Target, a putative pterin-4-alpha-carbinolamine dehydratase from Alphaproteobacteria: MPDIAAAMLQGWSAQTGPREALSKTFTFASFADAIQWMVQIAAEADRLDHHPEWFNVYDRVEVCLTTHDAGGVTTLDLALARFMDAAFSK

Starting binder, a nanobody (VHH): QVQLVESGGGLVQAGGSLRLSCGASGTDSVIFDMGWYRQASGKQRELVASITPLGTTNYADSVKGRFTISRDNAKNTVYLQMNSLKPEDTAVYYCKAEINEDKGFTDYWGQGTQVTVSS

Predicted complex (target, then binder):
Amino acid sequence: MPDIAAAMLQGWSAQTGPREALSKTFTFASFADAIQWMVQIAAEADRLDHHPEWFNVYDRVEVCLTTHDAGGVTTLDLALARFMDAAFSK
Amino acid sequence: QVQLVESGGGLVQAGGSLRLSCGASGTDSVIFDMGWYRQASGKQRELVASITPLGTTNYADSVKGRFTISRDNAKNTVYLQMNSLKPEDTAVYYCKAEINEDKGFTDYWGQGTQVTVSS
């Protein structure tokens, strides 16, 4: 497994609860910006056949990434996390 | 209008346990993060634990492994289970909630509840 610290995931928290997961909350300038970002992520999630658990209120989106079949975090979660960060930076 | 009411504080011997509760009322908006802060006499208020809508938790290093935060979204209530209490946990504990309002999110604070741990 790639070292998450060496892979430079900024702002993501590792959770160890009942299932290992990565968590981050993104804050946008507006609701419309949050929705546009979520639409971008949805397209990539479908391409990867790997989807986030997430919660949006107004300008905030809380994201939780985990792989149910693996019982924790896999390279698919890391790939989606990196895509989310890249799309947010634009 | 919005009120956060803490309960469950008190005096306890070192090694003991307490469970704090905080209920939010006076809002029909979604509450984002909820959490507990504490302030000991002569010190700055510090984060103890926080919990997100989806249940992601964050703990201060000094309480990790001893304290557990949880929330009941249907009741707009956050809890802090404090085990293996130490005299240095003595402080006023404050509840915090981030509530979505017309102009964005506003932080609301409770009045505080005293926790005193005797040696």

The site lay mostly on the target's strands, with hydrophobic W54, F55 and V57 near charged R60 and E62, and Y58 in a loop. Residues are numbered sequentially along each chain, not by an antibody scheme.

The binder's CDR1 lay against target F55 and V57. CDR2 covered target W54 and F55 and hydrogen-bonded to Q15, S23 and E62, while CDR3 met V57 and R60. All structures and effects described here were computed from predicted interfaces, not measured. Each trial edited the reference, the best binder up to that point, beginning with the starting design.

## Trial 1

With F32R, L54G, T56Y and G104H, the target was predicted to be held far more weakly. The variant could not be placed reliably, so only its former contacts offered clues. Binder F32 had rested against target T25, F55, V57 and R60, where arginine risked repulsion from R60. Glycine also removed the side chain covering target W54 and F55. No single edit could be blamed.

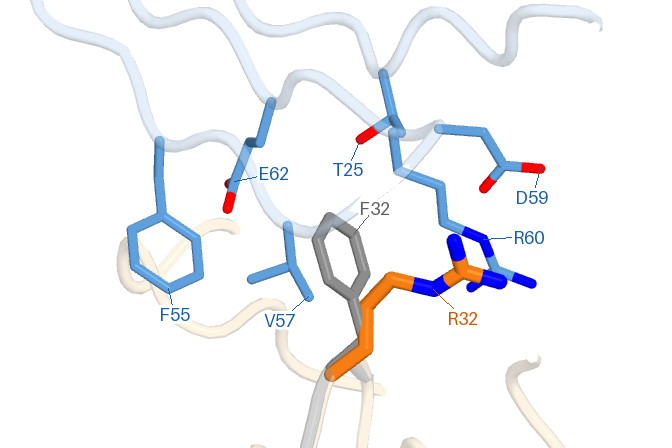
F32R laid onto the earlier design's pose near target F55, V57 and R60, with the old side chain gray, the new one orange and target residues blue. Dashes in these pictures mark polar contacts in a single prediction; only those that persist from model to model count as bonds in the text.

## Trial 2

T56E and E98W sent predicted binding sharply down, with no dependable pose. Binder T56 had hydrogen-bonded to target S23 and E62, so glutamate may have set two negative charges together. Tryptophan could not replace the salt bridge from binder E98 to target R60.

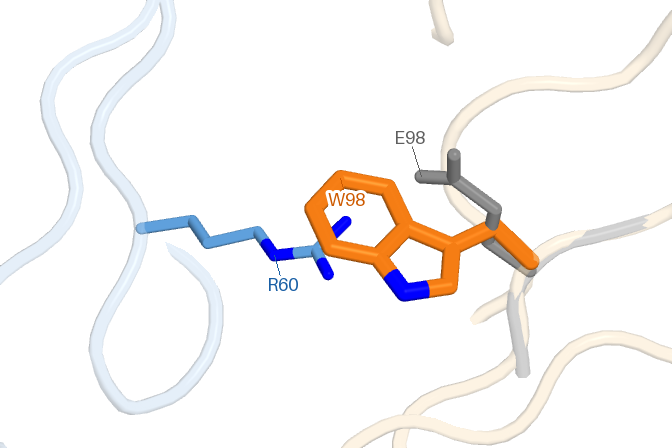
E98W laid onto the earlier design's pose beside target R60.

## Trial 3

After L54S, T57I, E98Y and N100Q, the complex was expected to form far less readily. Its geometry was uncertain. Plausible costs were the loss of the salt bridge to target R60 and the exchange of leucine for a small polar serine against target W54 and F55.

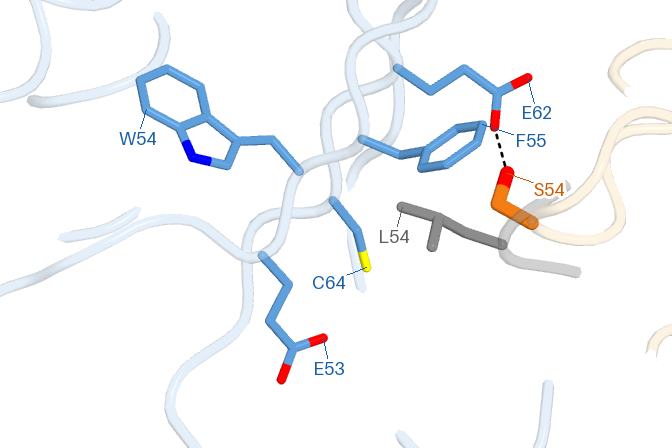
L54S with target W54, F55 and E62.

## Trial 4

For N100Q alone, the computed verdict was neutral. Binder N100 had leaned on target V57, whereas the longer glutamine only grazed V57 and Y58. That change in contact apparently mattered little, and the starting design remained the reference.

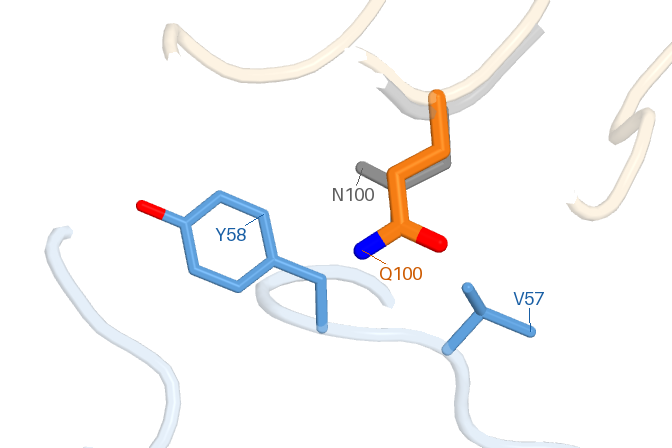
N100Q with target V57 and Y58.

## Trial 5

Adopting L54Y and F105D was predicted to loosen the hold on the target greatly. No trustworthy pose emerged. Tyrosine may have been too bulky for leucine's place among target W54, F55 and E62. Aspartate replaced a ring that had touched target V57 and R60, and any attraction to R60 did not rescue the pair.

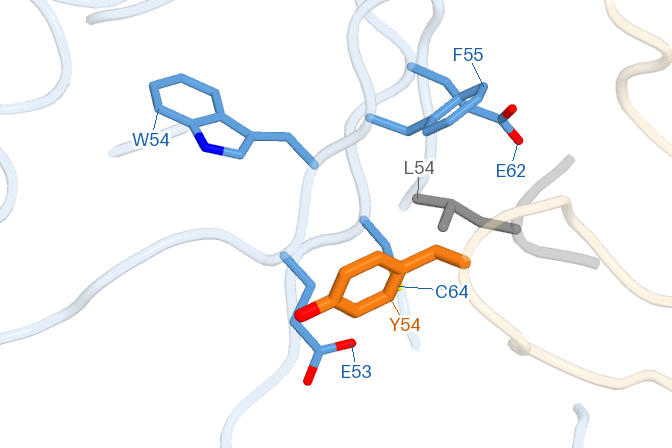
L54Y with target W54, F55 and E62.

## Trial 6

F32Y, P53H, L54R and N100Y lowered predicted binding and left the pose unresolved. Binder F32, P53 and L54 had all touched target F55, and each became more polar, which may have suited that aromatic surface poorly.

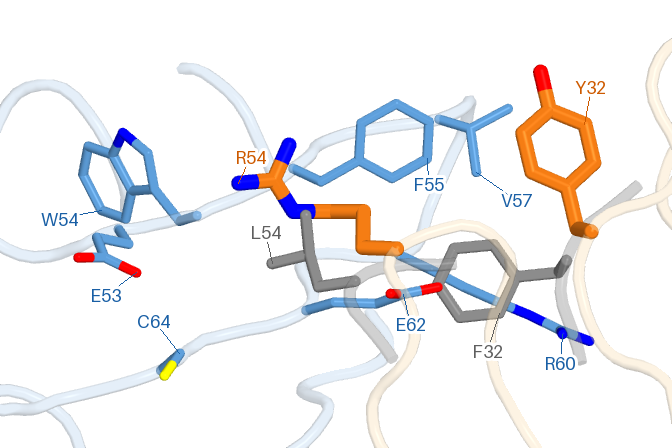
L54R and F32Y with target W54, F55, V57, R60 and E62.

## Trial 7

With F32Y alone, the modelled complex formed less readily. This isolated the cost of adding one hydroxyl to the ring that had met target T25, F55, V57 and R60. The hydroxyl may have been crowded or lacked a hydrogen-bond partner, though the pose was too uncertain to tell.

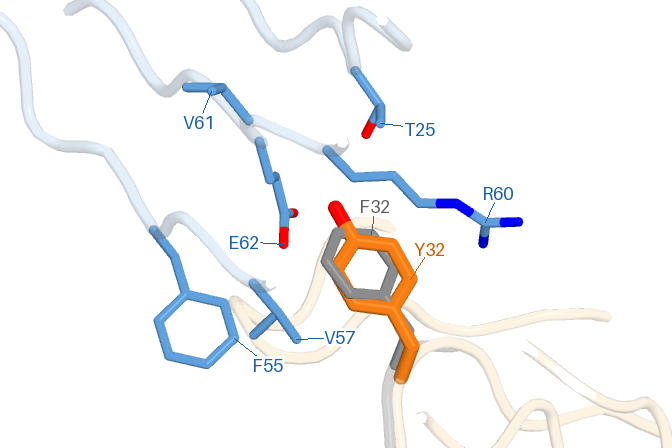
F32Y with target T25, F55, V57 and R60.

## Trial 8

T52R, P53V, L54N and T57H were computed to be a large loss, with no reliable placement. Binder T52 had hydrogen-bonded to target E62, and arginine, despite its complementary charge, may have been too long there. The neighboring edits could also have disturbed the backbone hydrogen bonds from CDR2 to target E62 and Q15.

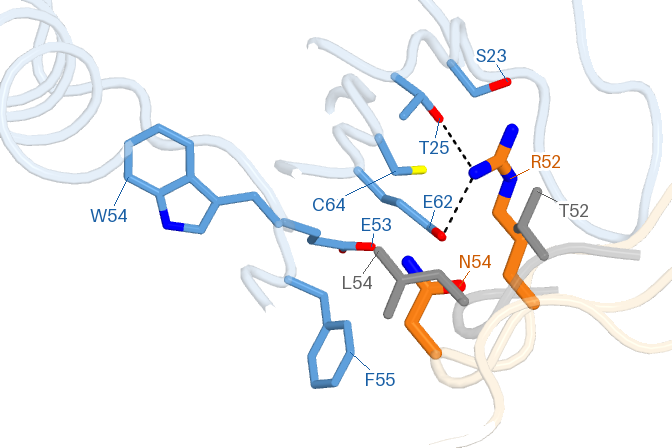
L54N and T52R with target W54, F55 and E62.

## Trial 9

Given F32L and T52V, the binder was expected to hold the target more weakly. Its position was again unclear. Leucine offered less surface to target F55 and V57 than phenylalanine had. Valine kept threonine's shape but lacked a hydroxyl for target E62, so either edit could have contributed.

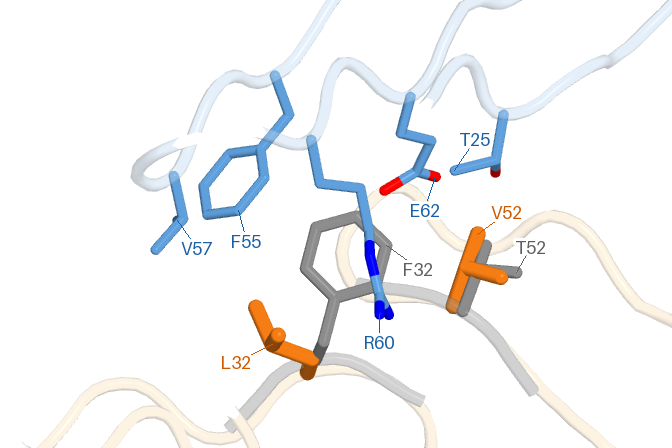
F32L and T52V with target F55, V57, R60 and E62.

## Trial 10

F32W, T56D and G104L put predicted binding far below the reference, without a credible pose. Aspartate brought a negative charge near target E62, as glutamate had in trial 2. The other edits added bulk near target F55 and Y58, and their effects could not be separated.

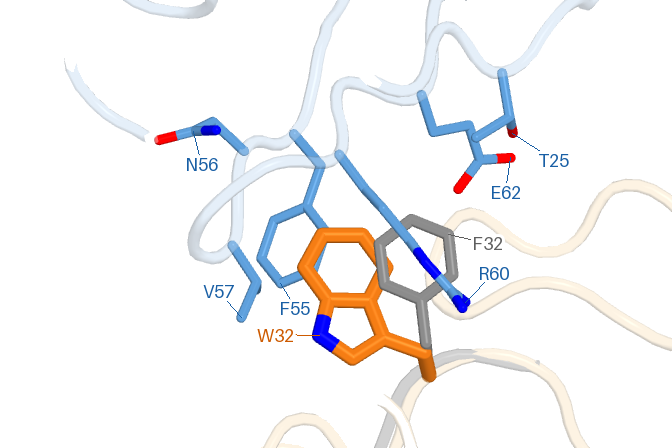
F32W laid onto the earlier design's pose near target T25, F55, V57 and R60.

## Trial 11

Once F32H, T52G, L54F and F105L were introduced, the complex was predicted to form much less readily. The model could not settle on an arrangement. Glycine removed the hydroxyl that had bonded to target E62, while both histidine and phenylalanine altered the binder's fit around target F55. The starting design was still the reference.

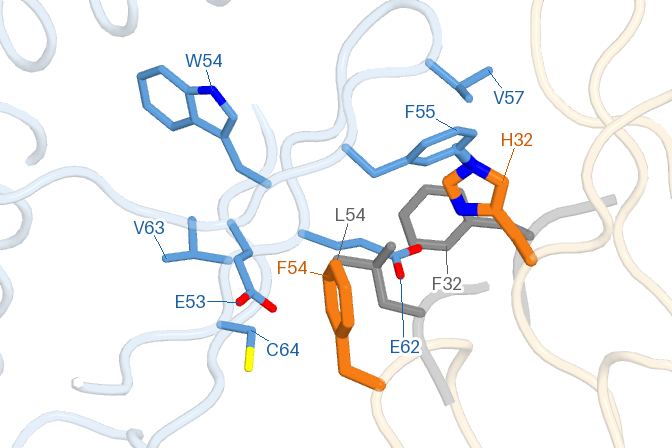
L54F and F32H with target W54, F55, V57 and E62.

## Trial 12

For V30T, T56M and N100Q, the computed verdict was a gain. Binder T30 kept valine's contacts with target F55 and V57, and Q100 only brushed V57 and Y58. Binder M56 gave up the hydrogen bonds to target S23 and E62, but stayed against Q15 and S23 and reached C64.

The added reach of a flexible, nonpolar side chain was a plausible source of the gain. N100Q had been neutral alone, but V30T and T56M were not separated. All three edits entered the reference.

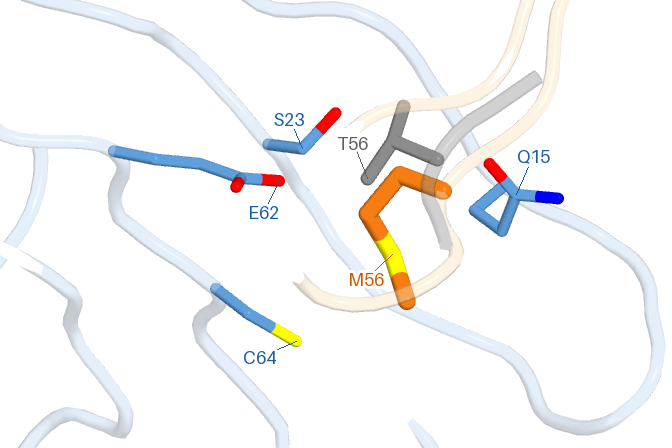
T56M with target Q15, S23, E62 and C64.

## Trial 13

With F32W, T52S, D102G and G104K, the target was predicted to be held more tightly. In the reference, binder F32 had touched target T25, F55 and R60, and the larger tryptophan added V57 and E62. Binder S52 preserved the hydrogen bond to E62 with a smaller side chain.

Neither G102 nor K104 made a lasting contact, but the binder's unedited K103 now lay against target Y58, suggesting that CDR3 had shifted. All four edits were carried forward, sharing the credit. F32W had also appeared in trial 10, a reminder that a losing combination does not condemn each member.

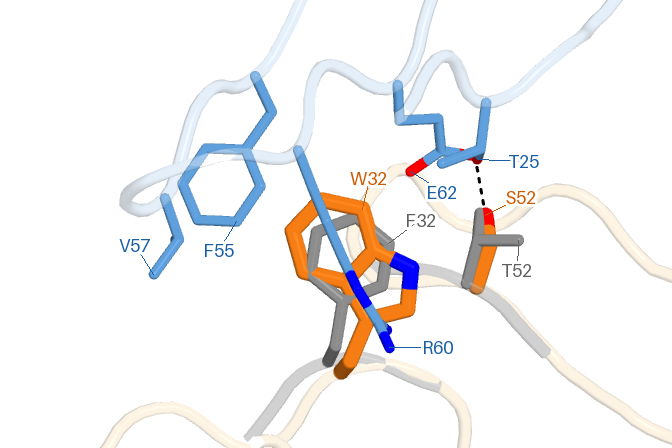
F32W and T52S with target T25, F55, V57, R60 and E62.

## Trial 14

W32K, S52M, L54S and T57L brought predicted binding steeply down. No convincing pose remained. The binder had given up two hydrophobic side chains around target F55 and the hydroxyl bonded to E62, and its new lysine may have been repelled by target R60.

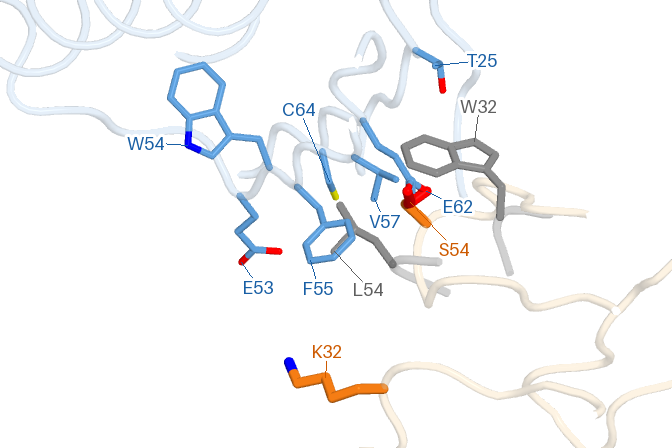
L54S and W32K with target W54, F55, V57 and E62.

## Trial 15

After F105A alone, the complex was expected to form more readily. Binder F105 had pressed against target V57 and R60, whereas alanine scarcely reached R60. Binder Q100 gained contact with V57, while W32 lost T25 and E62.

The contacts did not readily explain the improvement, although removing the ring may have let its neighbors settle more comfortably. F105A joined the reference.

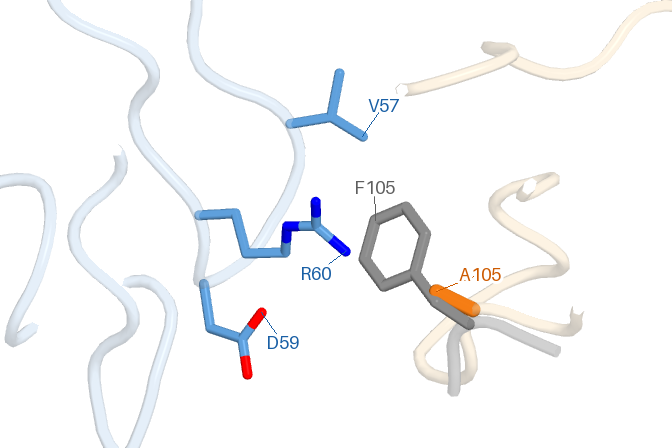
F105A with target V57 and R60.

## Trial 16

S29G and G102H were computed to be a gain. Binder position 29 had no persistent target contact before or after, and H102 only skimmed target Y58. Elsewhere, binder W32 regained target E62 and Q100 formed a hydrogen bond to R60. The benefit was therefore probably indirect, perhaps through loop shape, and both edits were kept.

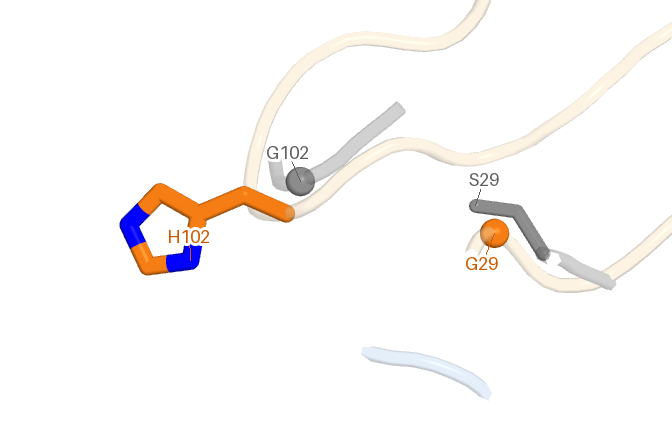
G102H and S29G, with no target residue close enough to be drawn.

## Trial 17

Adopting L54Y and K103N was predicted to weaken the hold on the target severely, and the pose became unreliable. As in trial 5, tyrosine may have crowded the space beside target W54 and F55. Asparagine also shortened the binder side chain that had rested on target Y58.

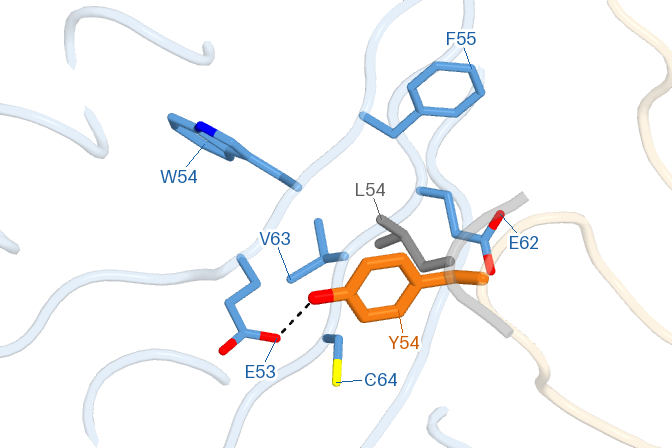
L54Y with target W54, F55 and E62.

## Trial 18

T30L and W32K left predicted binding far below the reference, with no secure placement. Lysine replaced the broad ring spanning target F55, V57, R60 and E62, probably sacrificing packing while bringing a positive charge near R60. Leucine may also have been too large for threonine's place against F55 and V57.

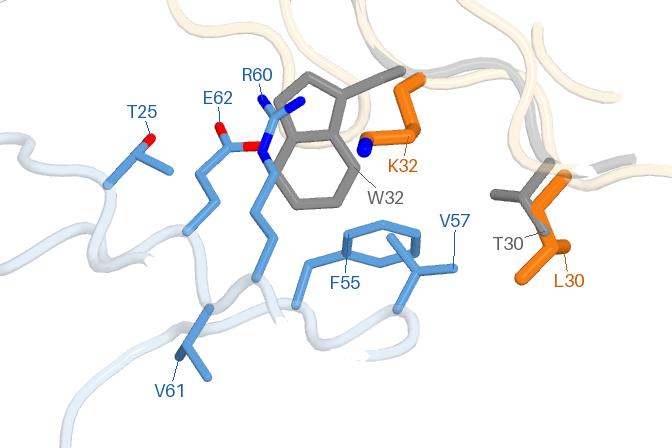
W32K and T30L with target F55, V57, R60 and E62.

## The resulting design

The best design came from trial 16: QVQLVESGGGLVQAGGSLRLSCGASGTDGTIWDMGWYRQASGKQRELVASISPLGMTNYADSVKGRFTISRDNAKNTVYLQMNSLKPEDTAVYYCKAEIQEHKKATDYWGQGTQVTVSS

It carried S29G, V30T, F32W, T52S, T56M, N100Q, D102H, G104K and F105A. It was predicted to bind far better than the starting design, and its interface was modelled with confidence.

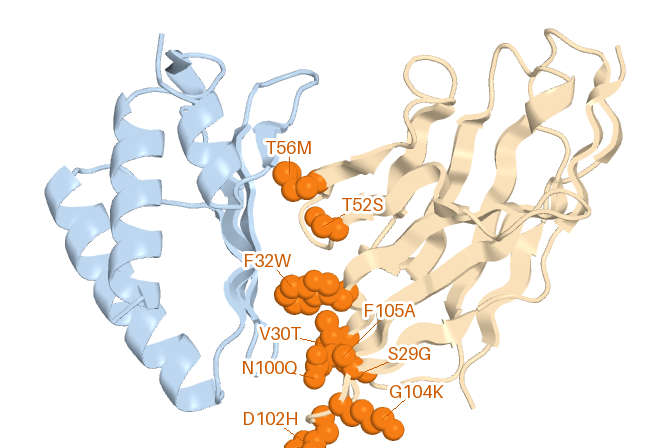
The whole final complex, with the target pale blue, the binder pale orange and side chains that differ from the start as orange spheres.

## What the target wants

The predictions favor hydrophobic cover for target W54, F55 and V57. Binder position 32 suited phenylalanine or tryptophan, with tryptophan in the best design, flanked by compact T30 and P53. Leucine appeared best left at binder position 54, where its backbone also bonded to target E62. Every variant replacing it lost, although each carried other edits.

Around this patch, the predictions favor a small hydroxyl side chain at binder position 52 for target E62, methionine at 56 reaching C64, and an intact backbone hydrogen bond from T57 to Q15. In CDR3, they favor binder E98 and Q100 as partners for target R60, K103 against Y58, and alanine over phenylalanine at 105.

Among things to avoid, tyrosine at binder position 32 was the only one isolated. Combined edits also argued against positive charge at 32, negative charge at 56, losing the hydroxyl at 52, and trading the salt bridge at 98 for an aromatic ring.